Biochemist: The target is a resolvase/invertase-type recombinase catalytic domain-containing protein: MIESVVALLMFVNAEIKEARLQENMAGCLRGKRHAERQFSESVTYKCWKGSAELEDNIDGSKSIKKLIIE

The starting nanobody is: QVQLQESGGGLVQPGGSLRLSCAASGFISSYDTMSWVRQAPGEGREWVSSIVVSDGGTYYADSVKGRFTIARDNVKNTLYLLMDSLKSDDTAVYYCAREELDSTLKLKTYWGQGTQVTVSS

Co-folded model of the target and the binder:
Amino acid sequence: MIESVVALLMFVNAEIKEARLQENMAGCLRGKRHAERQFSESVTYKCWKGSAELEDNIDGSKSIKKLIIE
Amino acid sequence: QVQLQESGGGLVQPGGSLRLSCAASGFISSYDTMSWVRQAPGEGREWVSSIVVSDGGTYYADSVKGRFTIARDNVKNTLYLLMDSLKSDDTAVYYCAREELDSTLKLKTYWGQGTQVTVSS
Repeated sequence: MIESVVALLMFVNAEIKEARLQENMAGCLRGKRHAERQFSESVTYKCWKGSAELEDNIDGSKSIKKLIIE
Repeated sequence: QVQLQESGGGLVQPGGSLRLSCAASGFISSYDTMSWVRQAPGEGREWVSSIVVSDGGTYYADSVKGRFTIARDNVKNTLYLLMDSLKSDDTAVYYCAREELDSTLKLKTYWGQGTQVTVSS
């Protein structure tokens, strides 16, 4: 199912490596700030709002299967 | 290529106000996020505020919430930071940034050269 989400994206050398669902943009921006305190020149984070295809995990939580970039 | 130029910095007394501007020139594509980031002498960079285009939302660090306002003028391609109730802790070089996430999931960030804000009595 495709839903509108807020996601914290992790990039290594400008290539996306991970996308994690977030409750909202404000929470995402706080999480991004905390992640960036573990400085690495090759790792960057971005908070993004857009459409994503979600999948269910065994424990009933959801994960991003695919980002829908328009 | 995109070029960003900040202006509006200066010396101001505690409790004062300033308006920073960030003008964009060159080829302008659709951006996802526009931000202000500051750096005090001897400190790391500190995120201040962002406009997220996709939701139209404005966001602030707790240290500036209620005192600073981020705004943009799409016609002039200009980002603003309105700073009120300035404190000595706000002394820093202020940079604007614009982020683009392209259809191949590549992140590109553009930075300005910065403008100095000094708050002292």

All structures and binding effects here are computed, not measured.

The first step makes D55→G and L107→R in the nanobody. D55 rests against the target's K49, and L107 against its F11 and K46. Is this variant predicted to bind less well than the starting design?

Structural biologist: Yes, far less well, so the starting design remains the current lead. No reliable pose emerges. Arginine may be repelled by target K46, and glycine leaves no side chain to meet target K49, but their effects cannot be separated.

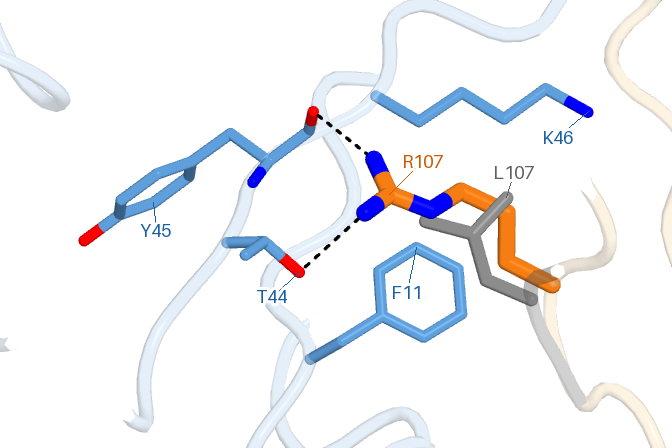
L107→R is shown with the old side chain gray, the new one orange, and target F11, T44, Y45 and K46 blue. Dashes in these pictures mark polar contacts in a single prediction; only those that persist from model to model count as bonds in the text.

Biochemist: T33 hydrogen-bonds to target K46, while L101 lies against target F11 and W48. How would you classify the effect of T33→I with L101→V?

Structural biologist: Predicted binding decreases, and the new contacts are uncertain. Isoleucine lacks threonine's hydroxyl, and valine may be too short to reach the aromatic rings.

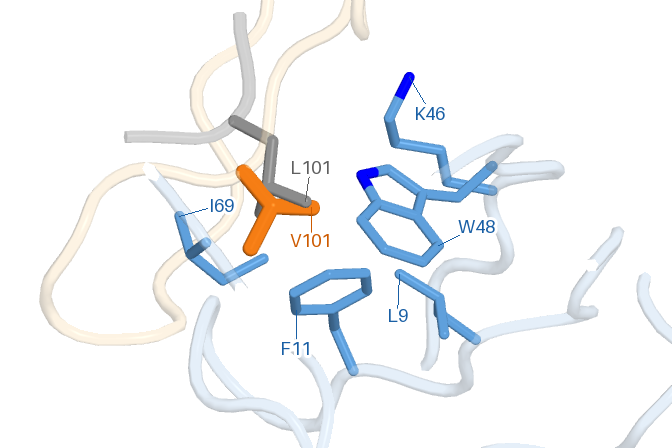
L101→V is shown with target L9, F11, K46, W48 and I69.

Biochemist: V52 touches target M25, and L107 meets target F11 and K46. Would V52→L with L107→K improve, impair or maintain binding?

Structural biologist: The pair is expected to impair it. The nanobody cannot be placed confidently, but lysine would plausibly bring an unwelcome positive charge beside target K46.

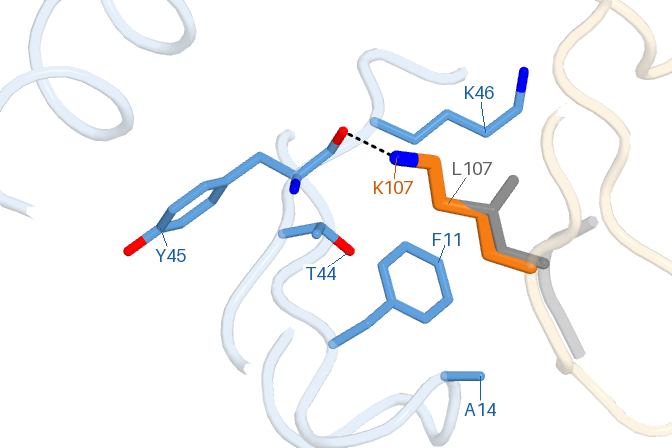
L107→K is shown with target F11, A14, T44, Y45 and K46.

Biochemist: D32 forms a salt bridge with target K46, and Y59 covers the target's helical M25, A26 and L29. What do you expect from D32→S with Y59→F?

Structural biologist: Weaker predicted binding than the current lead, with no dependable structure. Losing the charge at 32, the hydroxyl at 59, or both could be responsible.

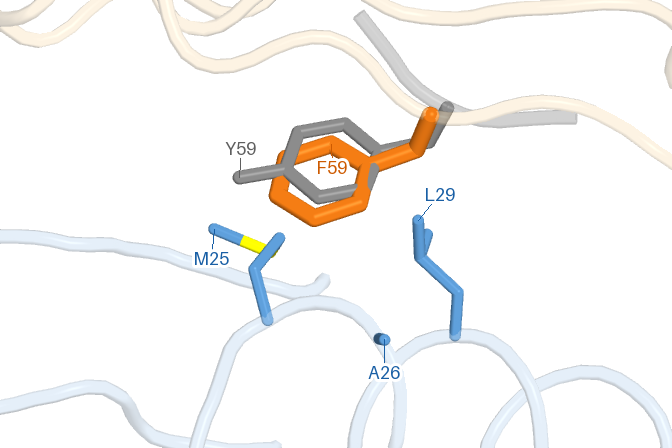
Y59→F is shown with target M25, A26 and L29.

Biochemist: Y59→M and L107→V alter the contacts with that helix and with target F11 and K46. Is this variant predicted to bind less well?

Structural biologist: Yes, less well. Its placement is unclear, though methionine gives up a broad ring and valine shortens the reach, so either could loosen the packing.

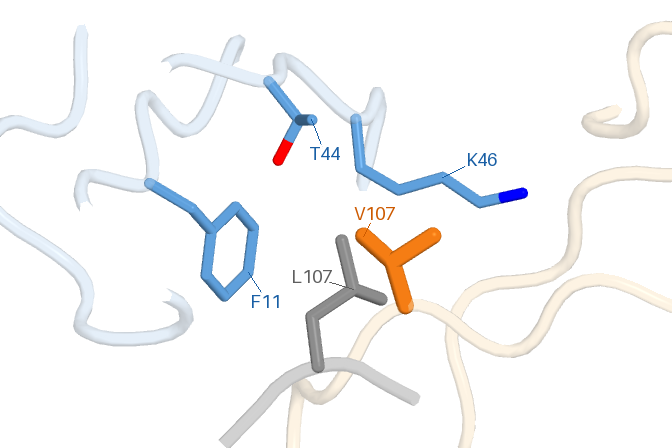
L107→V is shown with target F11, T44 and K46.

Biochemist: Now L107→V comes with D32→Y, replacing the aspartate that pairs with target K46. Is binding increased, decreased or unchanged?

Structural biologist: Decreased in the prediction, again without a trustworthy pose. The shared valine is a suspect, but neither step tests it alone.

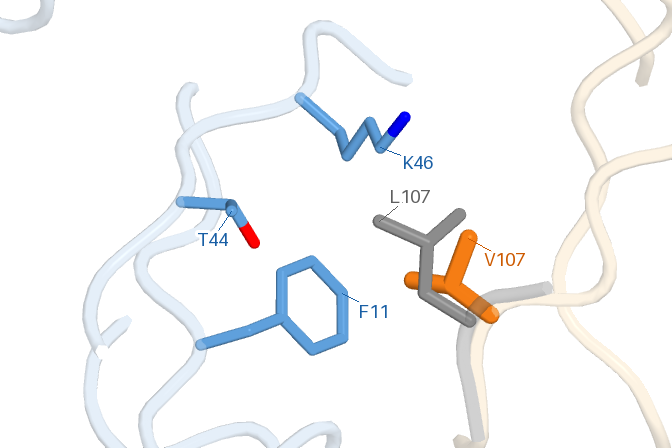
L107→V appears beside target F11, T44 and K46.

Biochemist: S54 touches target K49 and hydrogen-bonds to its backbone. What is your estimate for S54→I?

Structural biologist: It greatly improves predicted binding and gives us a new current lead. I54 loses the hydrogen bond but still lies against target K49, probably suiting the hydrocarbon stretch of that lysine.

Other contacts shift too. The nanobody's Y31 now leans on target W48, hydrogen-bonds through its own backbone to target K46, and bonds to the backbone of target E70. The nanobody's D32 loses its contact and salt bridge with target K46. This rearrangement may supply part of the gain.

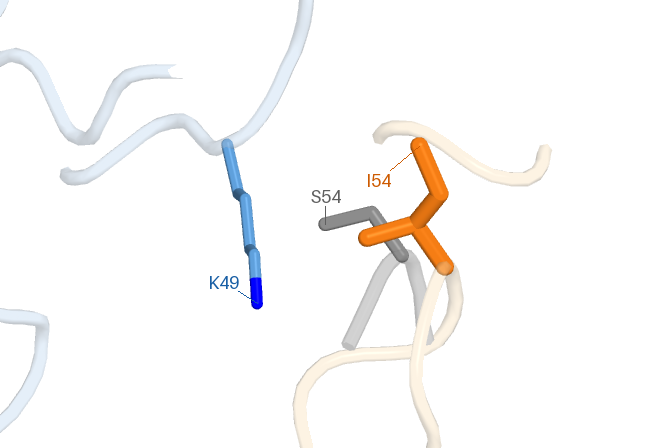
S54→I is shown with target K49.

Biochemist: In this lead, K106 forms a salt bridge with target E15. L107 touches target F11 and K46 and shares a backbone hydrogen bond with target A14. What is expected of K106→N with L107→G?

Structural biologist: Much weaker predicted binding, and no convincing pose. Removing a charge pair and a nonpolar side chain together probably unsettles this stretch of CDR3, the third binding loop.

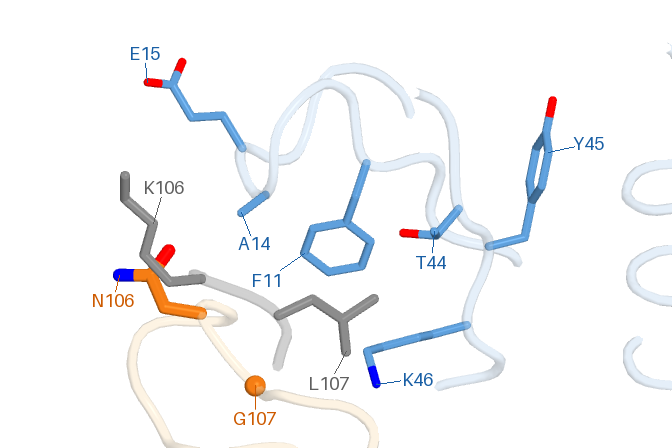
K106→N and L107→G are shown with target F11, A14, E15 and K46.

Biochemist: L101 sits against target F11, K46 and W48, while K106 pairs with target E15. Is the variant with L101→I and K106→Y predicted to bind less well?

Structural biologist: Yes, far less well. I101 keeps those neighbors and adds target I69, but Y106 meets target A14 instead of E15. The nanobody's Y31 loses both hydrogen bonds, and its E99 loses a salt bridge with target K32. New packing against target L29, T44 and K46 apparently cannot repay these polar losses.

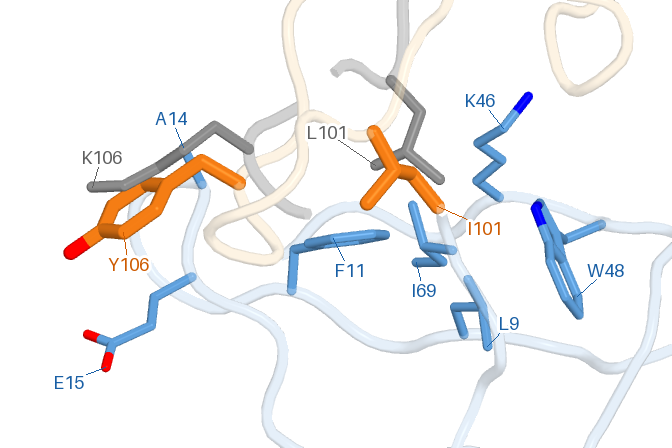
L101→I and K106→Y are shown with target F11, A14, E15, K46, W48 and I69.

Biochemist: How would you classify K106→R with L107→F, where lysine meets target E15 and leucine meets target F11, K46 and A14?

Structural biologist: Predicted binding decreases. R106 retains the salt bridge, though not the packing against target E15. F107 keeps leucine's contacts and adds target T44. The ring may fit awkwardly, but the contacts do not clearly explain the decline.

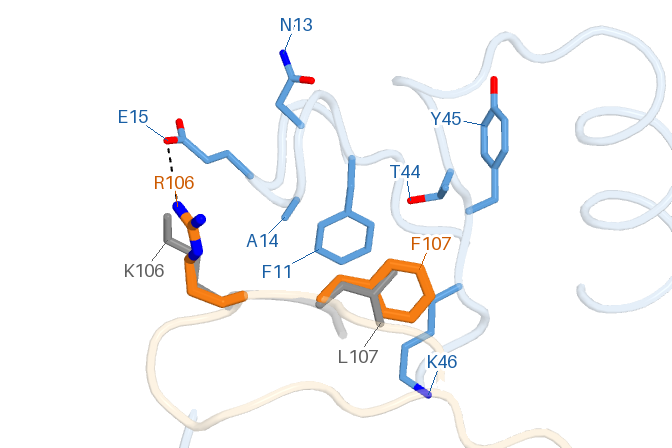
K106→R and L107→F are shown with target F11, A14, E15, T44 and K46.

Biochemist: Neither T104 nor T109 touches the target consistently. Would T104→S with T109→V improve, impair or maintain binding?

Structural biologist: They roughly maintain predicted binding and are not carried forward. Neither new residue makes a steady contact, which may explain the indifference, although the nanobody's E99 gains packing against target K46.

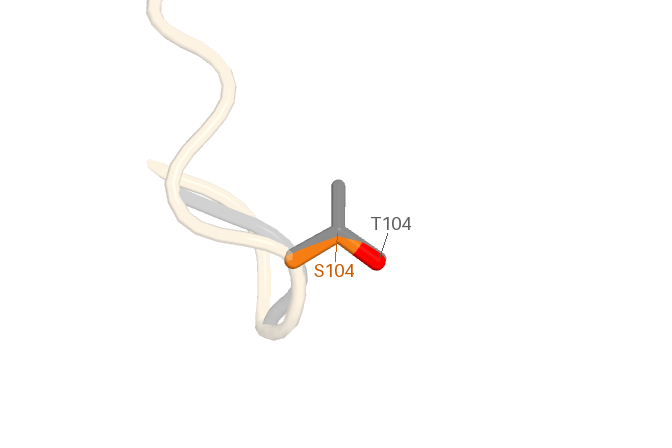
T104→S is shown with no target residue close enough to draw.

Biochemist: What do you expect from V52→I with T109→L? V52 rests on target M25, while T109 has no steady partner.

Structural biologist: Improved predicted binding, so both join the current lead. I52 stays on target M25, L109 grazes target T44, and the nanobody's E99 again settles against target K46. Larger nonpolar side chains may fill the interface better, though neither replacement can take sole credit.

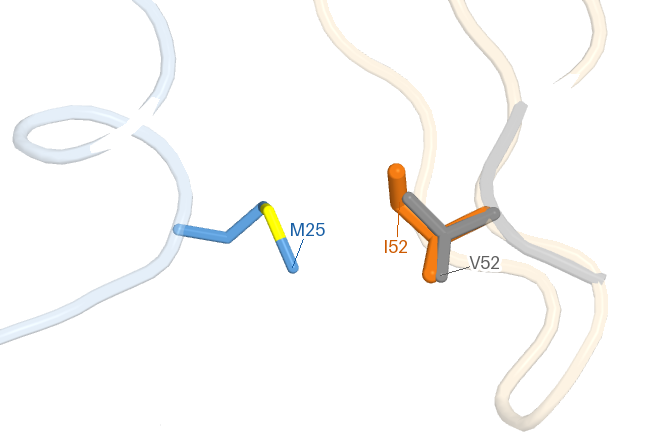
V52→I is shown with target M25.

Biochemist: I52→V and I54→A shorten the side chains touching target M25 and K49, respectively. Is this variant predicted to bind less well?

Structural biologist: Yes, far less well. V52 still reaches target M25, whereas A54 only brushes target K49. That suggests lost packing at 54 matters, although the return to valine may contribute.

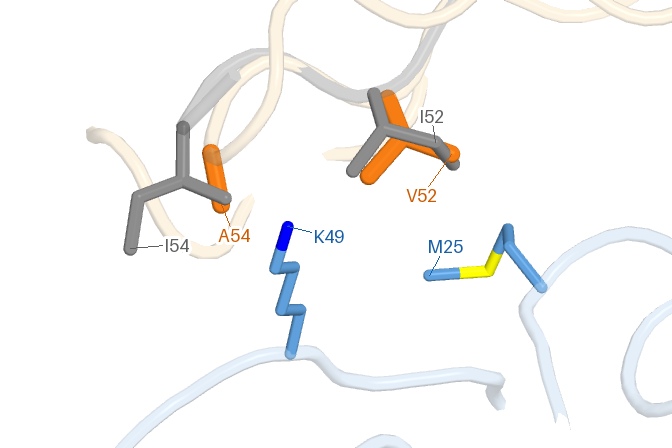
I52→V and I54→A are shown with target M25 and K49.

Biochemist: S30 has no stable target contact, and K106 lies against target E15 in a salt bridge. Is binding increased, decreased or unchanged by S30→R with K106→R?

Structural biologist: Increased in the prediction, and both enter the current lead. R30 forms a salt bridge with target E70, while R106 preserves the one with target E15. The added charge pair is a plausible cause, though it is not isolated. This also hints that phenylalanine was the trouble when K106→R came with L107→F.

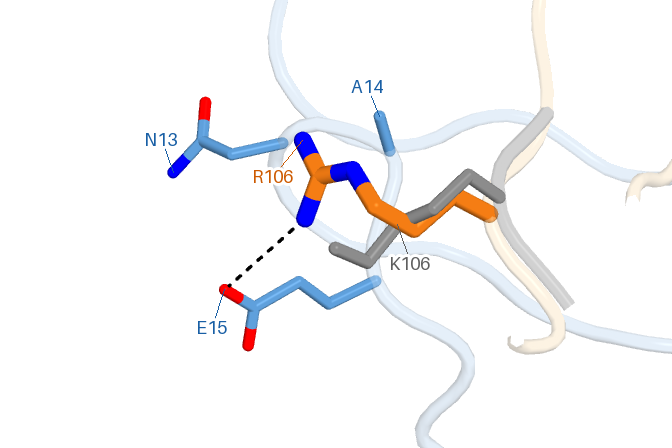
K106→R is shown with target N13, A14 and E15.

Biochemist: R30 now pairs with target E70, and Y59 covers target M25, A26 and L29. What is your estimate for R30→K with Y59→S?

Structural biologist: They greatly impair predicted binding. K30 keeps the salt bridge, but S59 reaches only target L29. The nanobody's E99 also loses its salt bridges with target K32 and K46, along with its packing against the latter. The tyrosine ring may help hold the nanobody in position for those interactions.

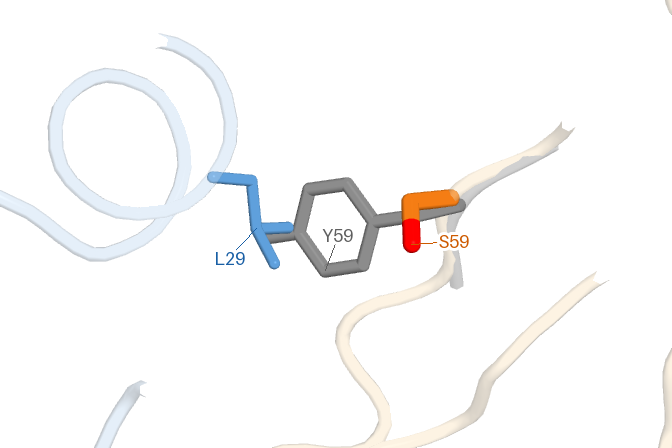
Y59→S is shown with target L29, the old binder laid onto the new pose.

Biochemist: T33 hydrogen-bonds to target K46. What is the expected outcome of T33→Q?

Structural biologist: Much weaker predicted binding than the current lead. Q33 loses that bond and only skims target L29, K32, K46 and C47. Glutamine is polar too, but probably too long to place its amide where threonine holds its hydroxyl.

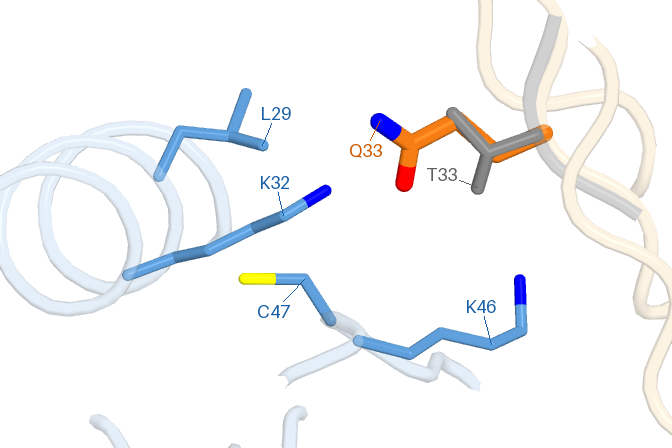
T33→Q is shown with target L29, K32, K46 and C47.

Biochemist: Which design comes out best overall?

Structural biologist: The one carrying S30→R, V52→I, S54→I, K106→R and T109→L. It has a confidently modelled interface and is predicted to bind far better than the start.

Its sequence is: QVQLQESGGGLVQPGGSLRLSCAASGFISRYDTMSWVRQAPGEGREWVSSIIVIDGGTYYADSVKGRFTIARDNVKNTLYLLMDSLKSDDTAVYYCAREELDSTLRLKLYWGQGTQVTVSS

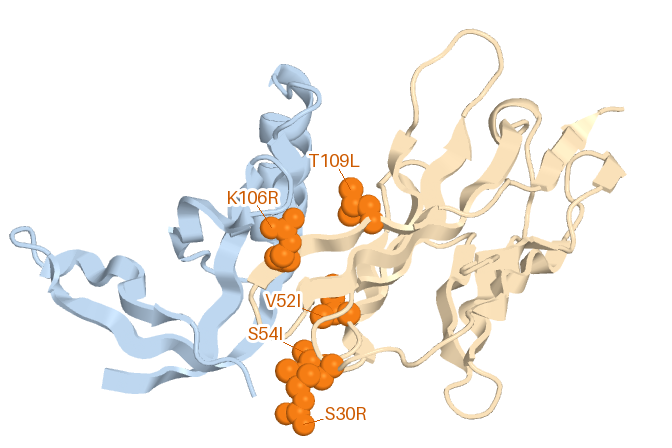
The final complex shows the target in pale blue and the nanobody in pale orange, with side chains that differ from the start as orange spheres.

Biochemist: What does this target want from a binder?

Structural biologist: The predictions favor well-fitted nonpolar contacts supported by complementary charges. The clearest single-replacement evidence supports isoleucine at 54 against target K49 and a compact, hydrogen-bonding threonine at 33 beside target K46.

Paired replacements and modelled contacts suggest the rest. The target's helix suits isoleucine at 52 and tyrosine at 59, while target F11 and K46 suit leucines at 101 and 107. Positive side chains at 30 and 106 meet target E70 and E15, and acidic ones at 55 and 99 meet the target's lysines. The nanobody's Y31, W47 and L105 add packing, though they, like its E99, are never varied. Positions 104 and 109 appear more tolerant.

The predictions disfavor designs that put a charge or a differently sized side chain at 107, shrink 54 or 59, lengthen 33, or remove the positive charge at 106.